The site considered here, on an FHA domain-containing protein from unclassified Gammaproteobacteria, spans strands and loops that mix nonpolar side chains with polar and charged groups. A binder must bury the former without depriving the latter of hydrogen-bond partners. All structures and binding outcomes below are computed predictions, and none comes from an assay.

Target sequence: MNIFQQLATALKGLFIRQRPFTCINLVTLFDKERYTVDRSVPSVTIGRNETNTIVIPDDRISRLHCRIDYQEGIGLQITDYSKNGTWITDPELKSAIYLLNKSGWFQINQGYIFLGLPPAGGFNMTRIQFFCF

Starting nanobody: QVQLQESGGGLVQAGGSLRLSCAASGSISSLVYVGWYRQAPGKQRELLASIFSSGSTYYADSVKDRFTISRDNAKNTVYLQINSLKPEDTAVYYCNSATVTSSGIATDYWGQGTQVTVSS

Computed backbone of the complex, before any changes:
Amino acid sequence: MNIFQQLATALKGLFIRQRPFTCINLVTLFDKERYTVDRSVPSVTIGRNETNTIVIPDDRISRLHCRIDYQEGIGLQITDYSKNGTWITDPELKSAIYLLNKSGWFQINQGYIFLGLPPAGGFNMTRIQFFCF
Amino acid sequence: QVQLQESGGGLVQAGGSLRLSCAASGSISSLVYVGWYRQAPGKQRELLASIFSSGSTYYADSVKDRFTISRDNAKNTVYLQINSLKPEDTAVYYCNSATVTSSGIATDYWGQGTQVTVSS
């Protein structure tokens, strides 16, 4: 409740303003590297294999774990290919969506992506922060 | 709308074994994950092992040669077999689960915990 009211003030009133994203910034928390998904680089892959755009060398993460797509007018799209799944959360970890071998579409401006372990597992090695602009 | 109940803890001598149980009840058809955690006094909660609905398992390095997670679907129960116990394994052991709705919404549930005490 109080958090929702503070978010509404910071995000302009009682609801998040609806507008198209122009890019998605990703931060891999274990090494603080930044990646951008936008019209010029509309898709990135994440996984343990070195052929991914974002490589996370952790046995809990599949060789090809997920793909993140920028889609103008829709926002963040995540497709899971992994063995154990992918969780997507709000920035305060109050809610989560689980993807296993399927796609999800998200209209939130920021949050976390957890690869191969749920939010309760909490390792920086498997955790990516995202911001949508 | 899911309840988790741990059992099987107790006092055991070093080198001994216990089998912990996490029984799930309620709206359990949507469970996708069960994890076992422990917490000693003054310490952070630690993930030990997990099992997904797919059958996939994970073990923390500190326990992977001594602990085994398994599932009995008929009883809606997940077990943690804990072998070669050491005094440093003394803690409250918790199970945690995640349920997922058809729309993909995930919700976490925690059990009340079961005490494991390992004497030297």

Numbering is sequential along each chain and follows no antibody scheme. Every substitution is made in the binder, and each candidate is compared with its parent, the best design so far. The starting nanobody has no reliably modelled pose.

## Candidate 1: F52->Y

The F52->Y variant is predicted to bind far better than the parent. In CDR2, Y52 rests against target N84 and G116 and hydrogen-bonds to the G116 backbone. The added hydroxyl may help settle the pose, although there are no dependable earlier contacts for comparison. This becomes the parent.

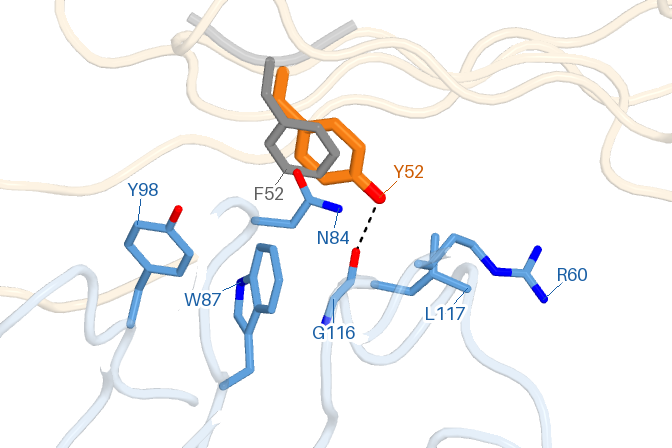
F52->Y (old side chain gray, new orange) near target N84, G116 and L117 (blue). These views use one predicted model apiece and draw its polar contacts as dashes; some don't hold up in repeat predictions, and the text doesn't count them.

## Candidate 2: G104->Y

Predicted binding with G104->Y worsens greatly. This CDR3 position keeps its backbone hydrogen bond to target Y98 and adds contacts with target L11, L99 and K102. However, binder S56, A106 and D108 each lose an interaction, suggesting that the ring is accommodated at their expense.

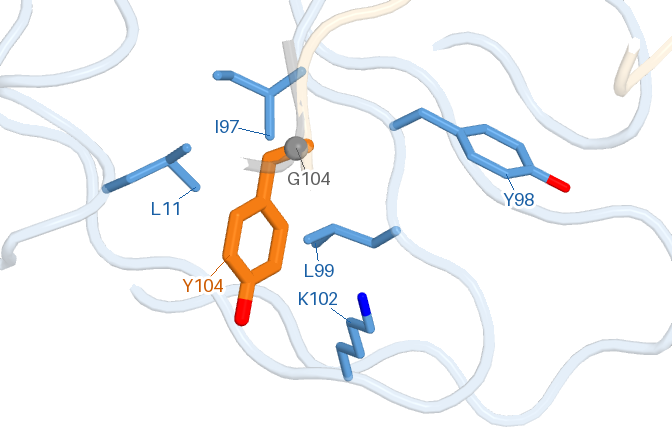
G104->Y near target L11, Y98, L99 and K102.

## Candidate 3: A106->F

Introducing A106->F sharply decreases the computed affinity. The CDR3 alanine packs against target A96 and pairs with its backbone. Phenylalanine also reaches target S95, P118 and P119, but the pose shifts and binder G104 switches its backbone partner from target Y98 to A96. The bulk appears to push the loop out of register.

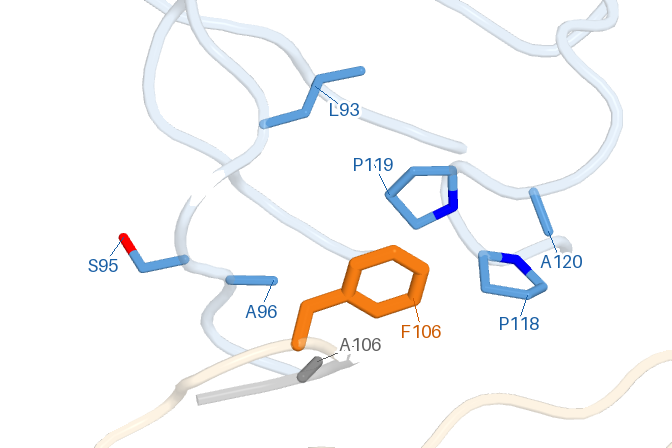
A106->F near target S95, A96, P118 and P119, with the old binder overlaid on the new pose.

## Candidate 4: Y33->V/S56->T

Against the parent, Y33->V/S56->T is predicted to bind far worse. In the parent, Y33 of CDR1 covers target L117 and P118, while S56 of CDR2 touches target K83 and hydrogen-bonds to N84. The candidate has no dependable pose, and the two effects cannot be separated.

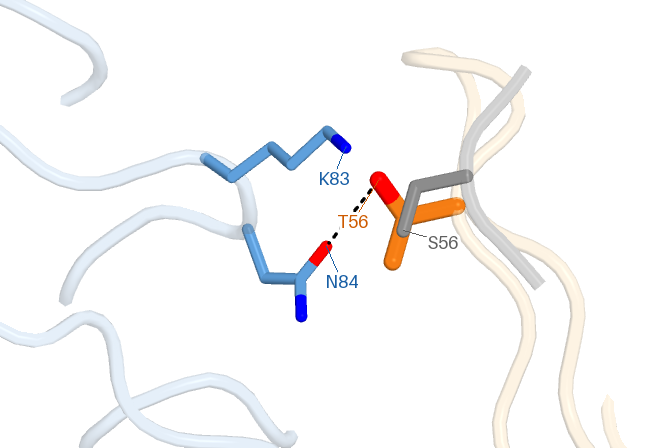
S56->T near target K83 and N84.

## Candidate 5: Y58->I/N96->M

Modelled binding with Y58->I/N96->M improves. In CDR2, isoleucine preserves the tyrosine's contact with target R60. In CDR3, N96 only grazes target P118, A120 and G121, whereas methionine packs against P118 and A120. A flexible nonpolar chain plausibly suits that surface, though neither substitution is tested alone. Both carry forward, despite lost contacts at binder S56 and D108.

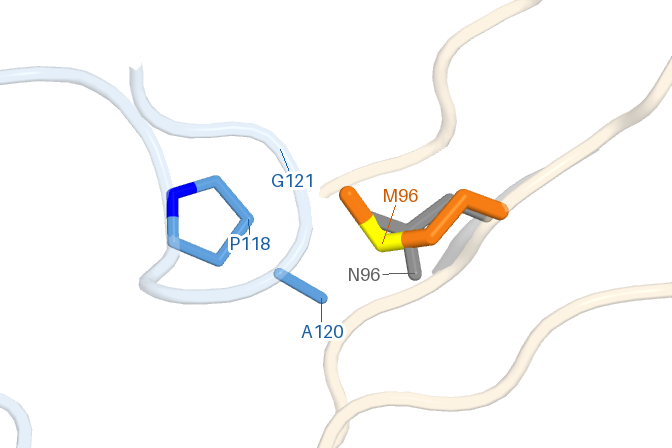
N96->M near target P118, A120 and G121.

## Candidate 6: I105->V

Introducing I105->V leaves the predicted affinity essentially unchanged. Both CDR3 side chains merely brush target A96 and I97, so removing one carbon probably costs little. The parent retains I105.

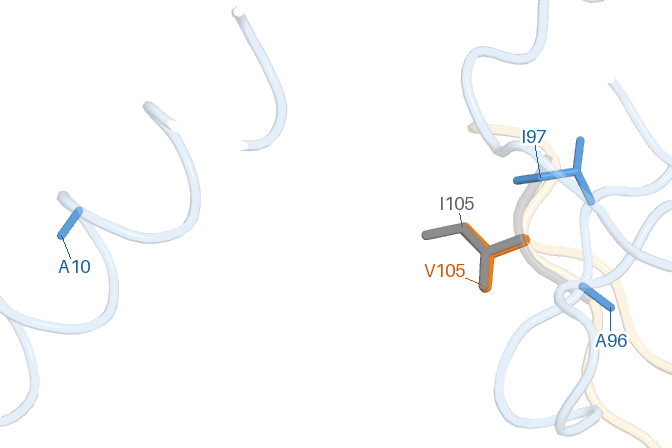
I105->V near target A96 and I97.

## Candidate 7: Y33->V/Y52->H

The Y33->V/Y52->H variant is expected to bind far worse than the parent. No reliable pose remains without the two tyrosines, which contact target L117 and P118 (Y33) and N84 and G116 (Y52). Both candidates containing V33 lose their pose, hinting that this ring matters, but each carries a second substitution.

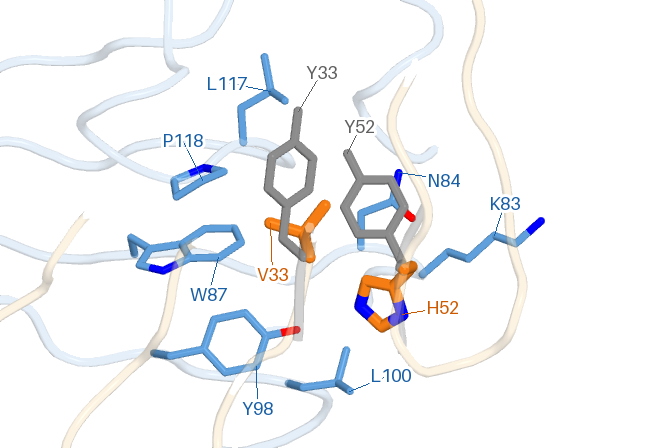
Y33->V/Y52->H overlaid on the parent's pose, near target N84, L117 and P118.

## Candidate 8: Y52->F

Predicted binding with Y52->F holds. Phenylalanine gives up the hydrogen bond to target G116 but packs against N84, G116 and L117, while other contacts rearrange. The hydroxyl thus seems dispensable in this parent, unlike in the starting design, perhaps because I58 and M96 are now present. Y52 stays.

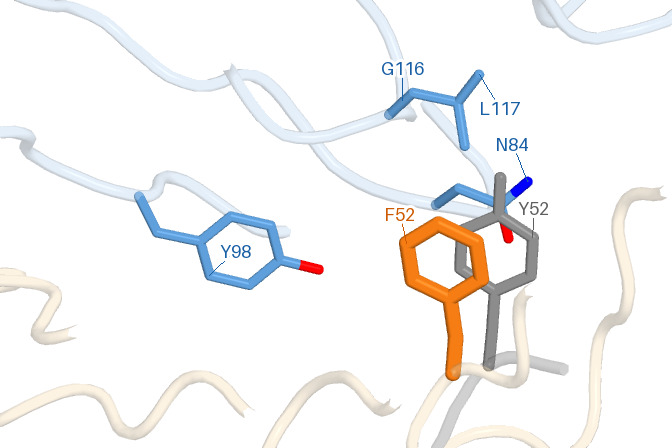
Y52->F near target N84, G116 and L117.

## Candidate 9: Y52->S

Introducing Y52->S greatly decreases the modelled affinity. Serine scarcely reaches target N84 and loses the G116 bond. The pose shifts, and binder M96, A98 and D108 lose contacts with target P118 or A120. A hydroxyl on so short a side chain apparently cannot replace the ring.

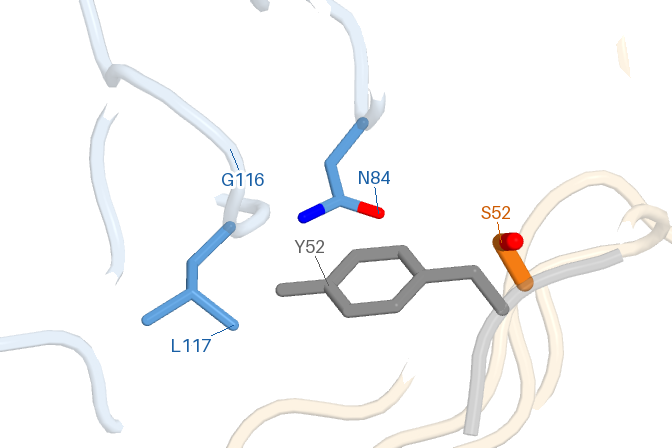
Y52->S near target N84, G116 and L117.

## Candidate 10: V32->Y/S56->A

Relative to the parent, V32->Y/S56->A is predicted to bind far worse. The parent's V32, in CDR1, lies against target Y98, and its S56 hydrogen-bonds to target K83. The candidate cannot be placed with confidence. Crowding, loss of the hydroxyl, or both could be responsible.

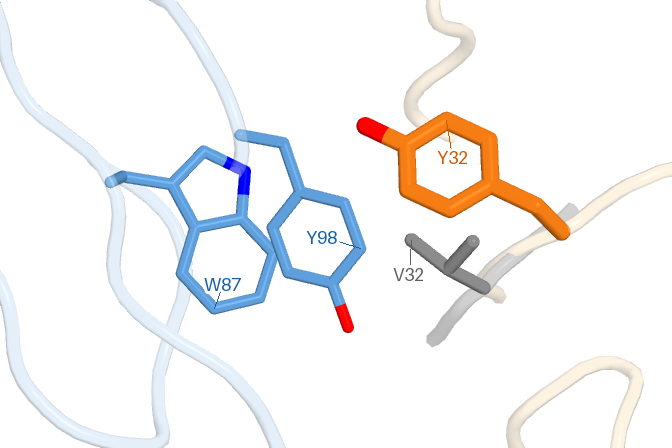
V32->Y near target W87 and Y98.

## Candidate 11: D108->F

Computed binding with D108->F improves. The CDR3 aspartate contacts target A120 and hydrogen-bonds to its backbone. Phenylalanine instead packs against target W87, A96, P118 and P119, a nonpolar patch that probably suits a ring better than a carboxylate. Some contacts are exchanged elsewhere, and this becomes the parent.

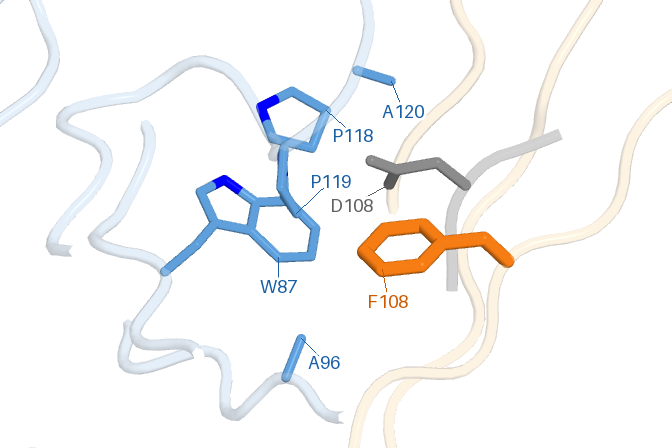
D108->F near target W87, A96, P118, P119 and A120.

## Candidate 12: S50->Y

Introducing S50->Y markedly decreases the predicted affinity. The CDR2 serine hardly meets target L117, whereas tyrosine presses on L117 and P118. Binder F108 loses P118, binder A98 loses target W87, and the salt bridge from binder D61 to target R60 breaks. The ring seems to compete for space already well used.

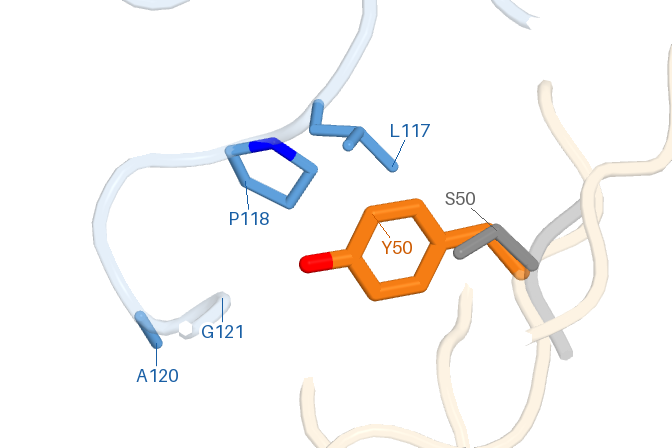
S50->Y near target L117 and P118.

## Candidate 13: Y59->N/F108->Y

The Y59->N/F108->Y variant is predicted to bind worse than the parent. In CDR2, Y59 makes a backbone hydrogen bond to target R60, which asparagine only skims, and the binder's D61 salt bridge is lost. Y108 keeps target W87, P118 and P119 but loses A96. Either substitution could account for the decline.

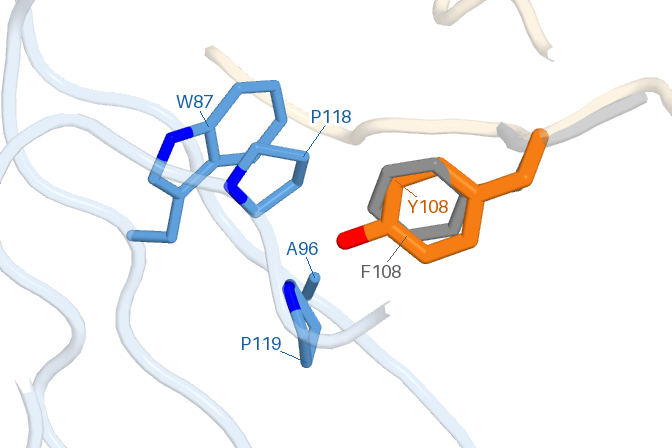
F108->Y near target W87, A96, P118 and P119.

## Candidate 14: S56->A/S103->G

Expected binding with S56->A/S103->G worsens. Alanine removes the hydrogen bond to target N84, and glycine gives up a marginal CDR3 contact with target L11. The pose shifts, separating binder I58 and D61 from target R60. The missing hydroxyl or a more flexible loop could be the cause.

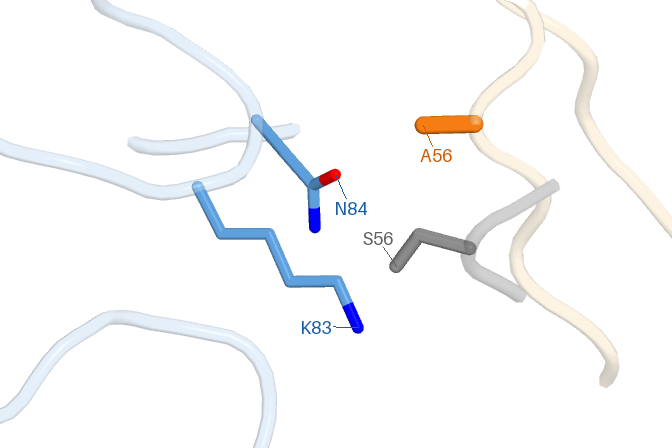
S56->A near target K83 and N84.

## Candidate 15: A106->L

Introducing A106->L decreases the predicted affinity. Leucine retains alanine's contacts with target W87 and A96, including the backbone bond. Yet the pose shifts, binder V100 and G104 lose target Y98, and the binder's D61 salt bridge breaks. As with phenylalanine, extra volume here appears to displace the loop.

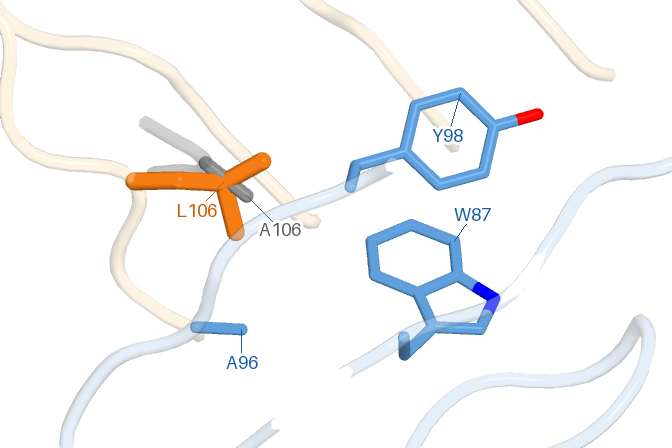
A106->L near target W87, A96 and Y98.

## Candidate 16: S102->Q

The S102->Q variant is predicted to bind about as well as the parent. A glancing CDR3 contact with target K102 becomes a backbone hydrogen bond, perhaps too exposed to add much. S102 is kept.

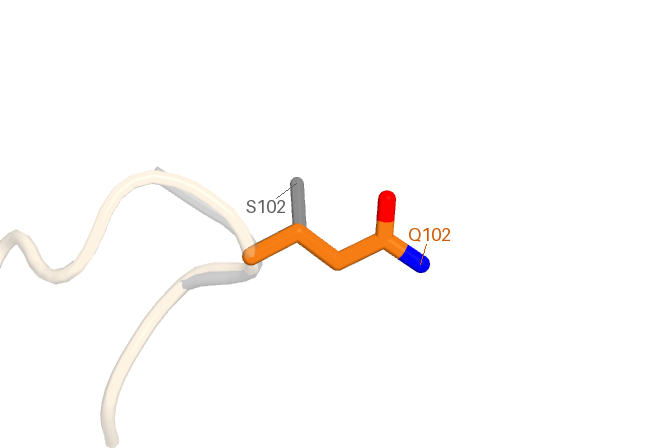
S102->Q, with no target residue near enough to be drawn.

## Candidate 17: Y52->N

Modelled binding with Y52->N worsens. Asparagine trades the contacts with target N84 and G116 for hydrogen bonds to target Y98 and the K83 backbone, while binder I58 takes up N84 and G116. These polar bonds seem to compensate only partly for the ring.

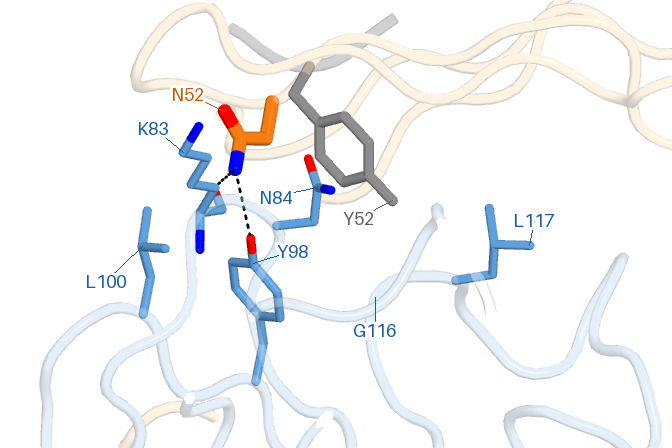
Y52->N near target K83, N84, Y98 and G116.

## What the target asks of a binder

The best design carries F52->Y/Y58->I/N96->M/D108->F. It has a confidently modelled interface and is predicted to bind far better than the starting nanobody.

Final sequence: QVQLQESGGGLVQAGGSLRLSCAASGSISSLVYVGWYRQAPGKQRELLASIYSSGSTIYADSVKDRFTISRDNAKNTVYLQINSLKPEDTAVYYCMSATVTSSGIATFYWGQGTQVTVSS

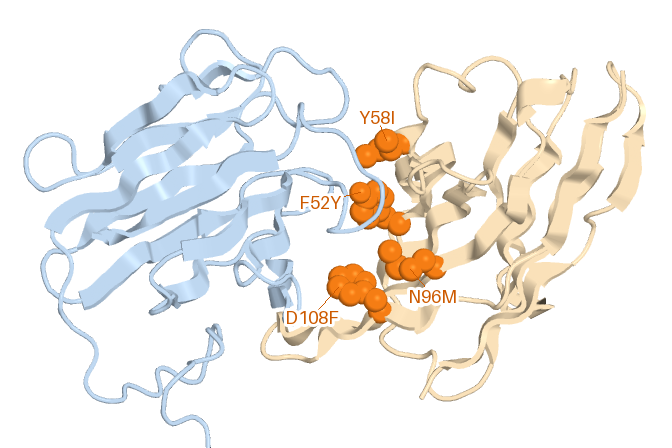
The final complex, with the target pale blue, the binder pale orange and the substituted side chains as orange spheres.

The predictions favor an aromatic ring at binder position 52, beside target N84 and G116, and phenylalanine at 108, against target W87, A96, P118 and P119. Binder Y33 and M96 also cover target P118, although the nonpolar M96 and I58 are supported only as a pair. Framework residues Y37, L47, A60 and W110 extend this packing along the target loop from L117 to F123.

The favored designs keep binder G104 and A106 small, with their backbones paired to target Y98 and A96, while binder V32 and V100 flank target Y98. Polar support comes from binder S56 at target N84 and from binder Y59 and D61 at target R60. Binder positions 102 and 105 tolerate the modest substitutions tried. The predictions disfavor short polar side chains at 52 and added bulk at 50, 104 or 106, where larger residues cost established contacts elsewhere.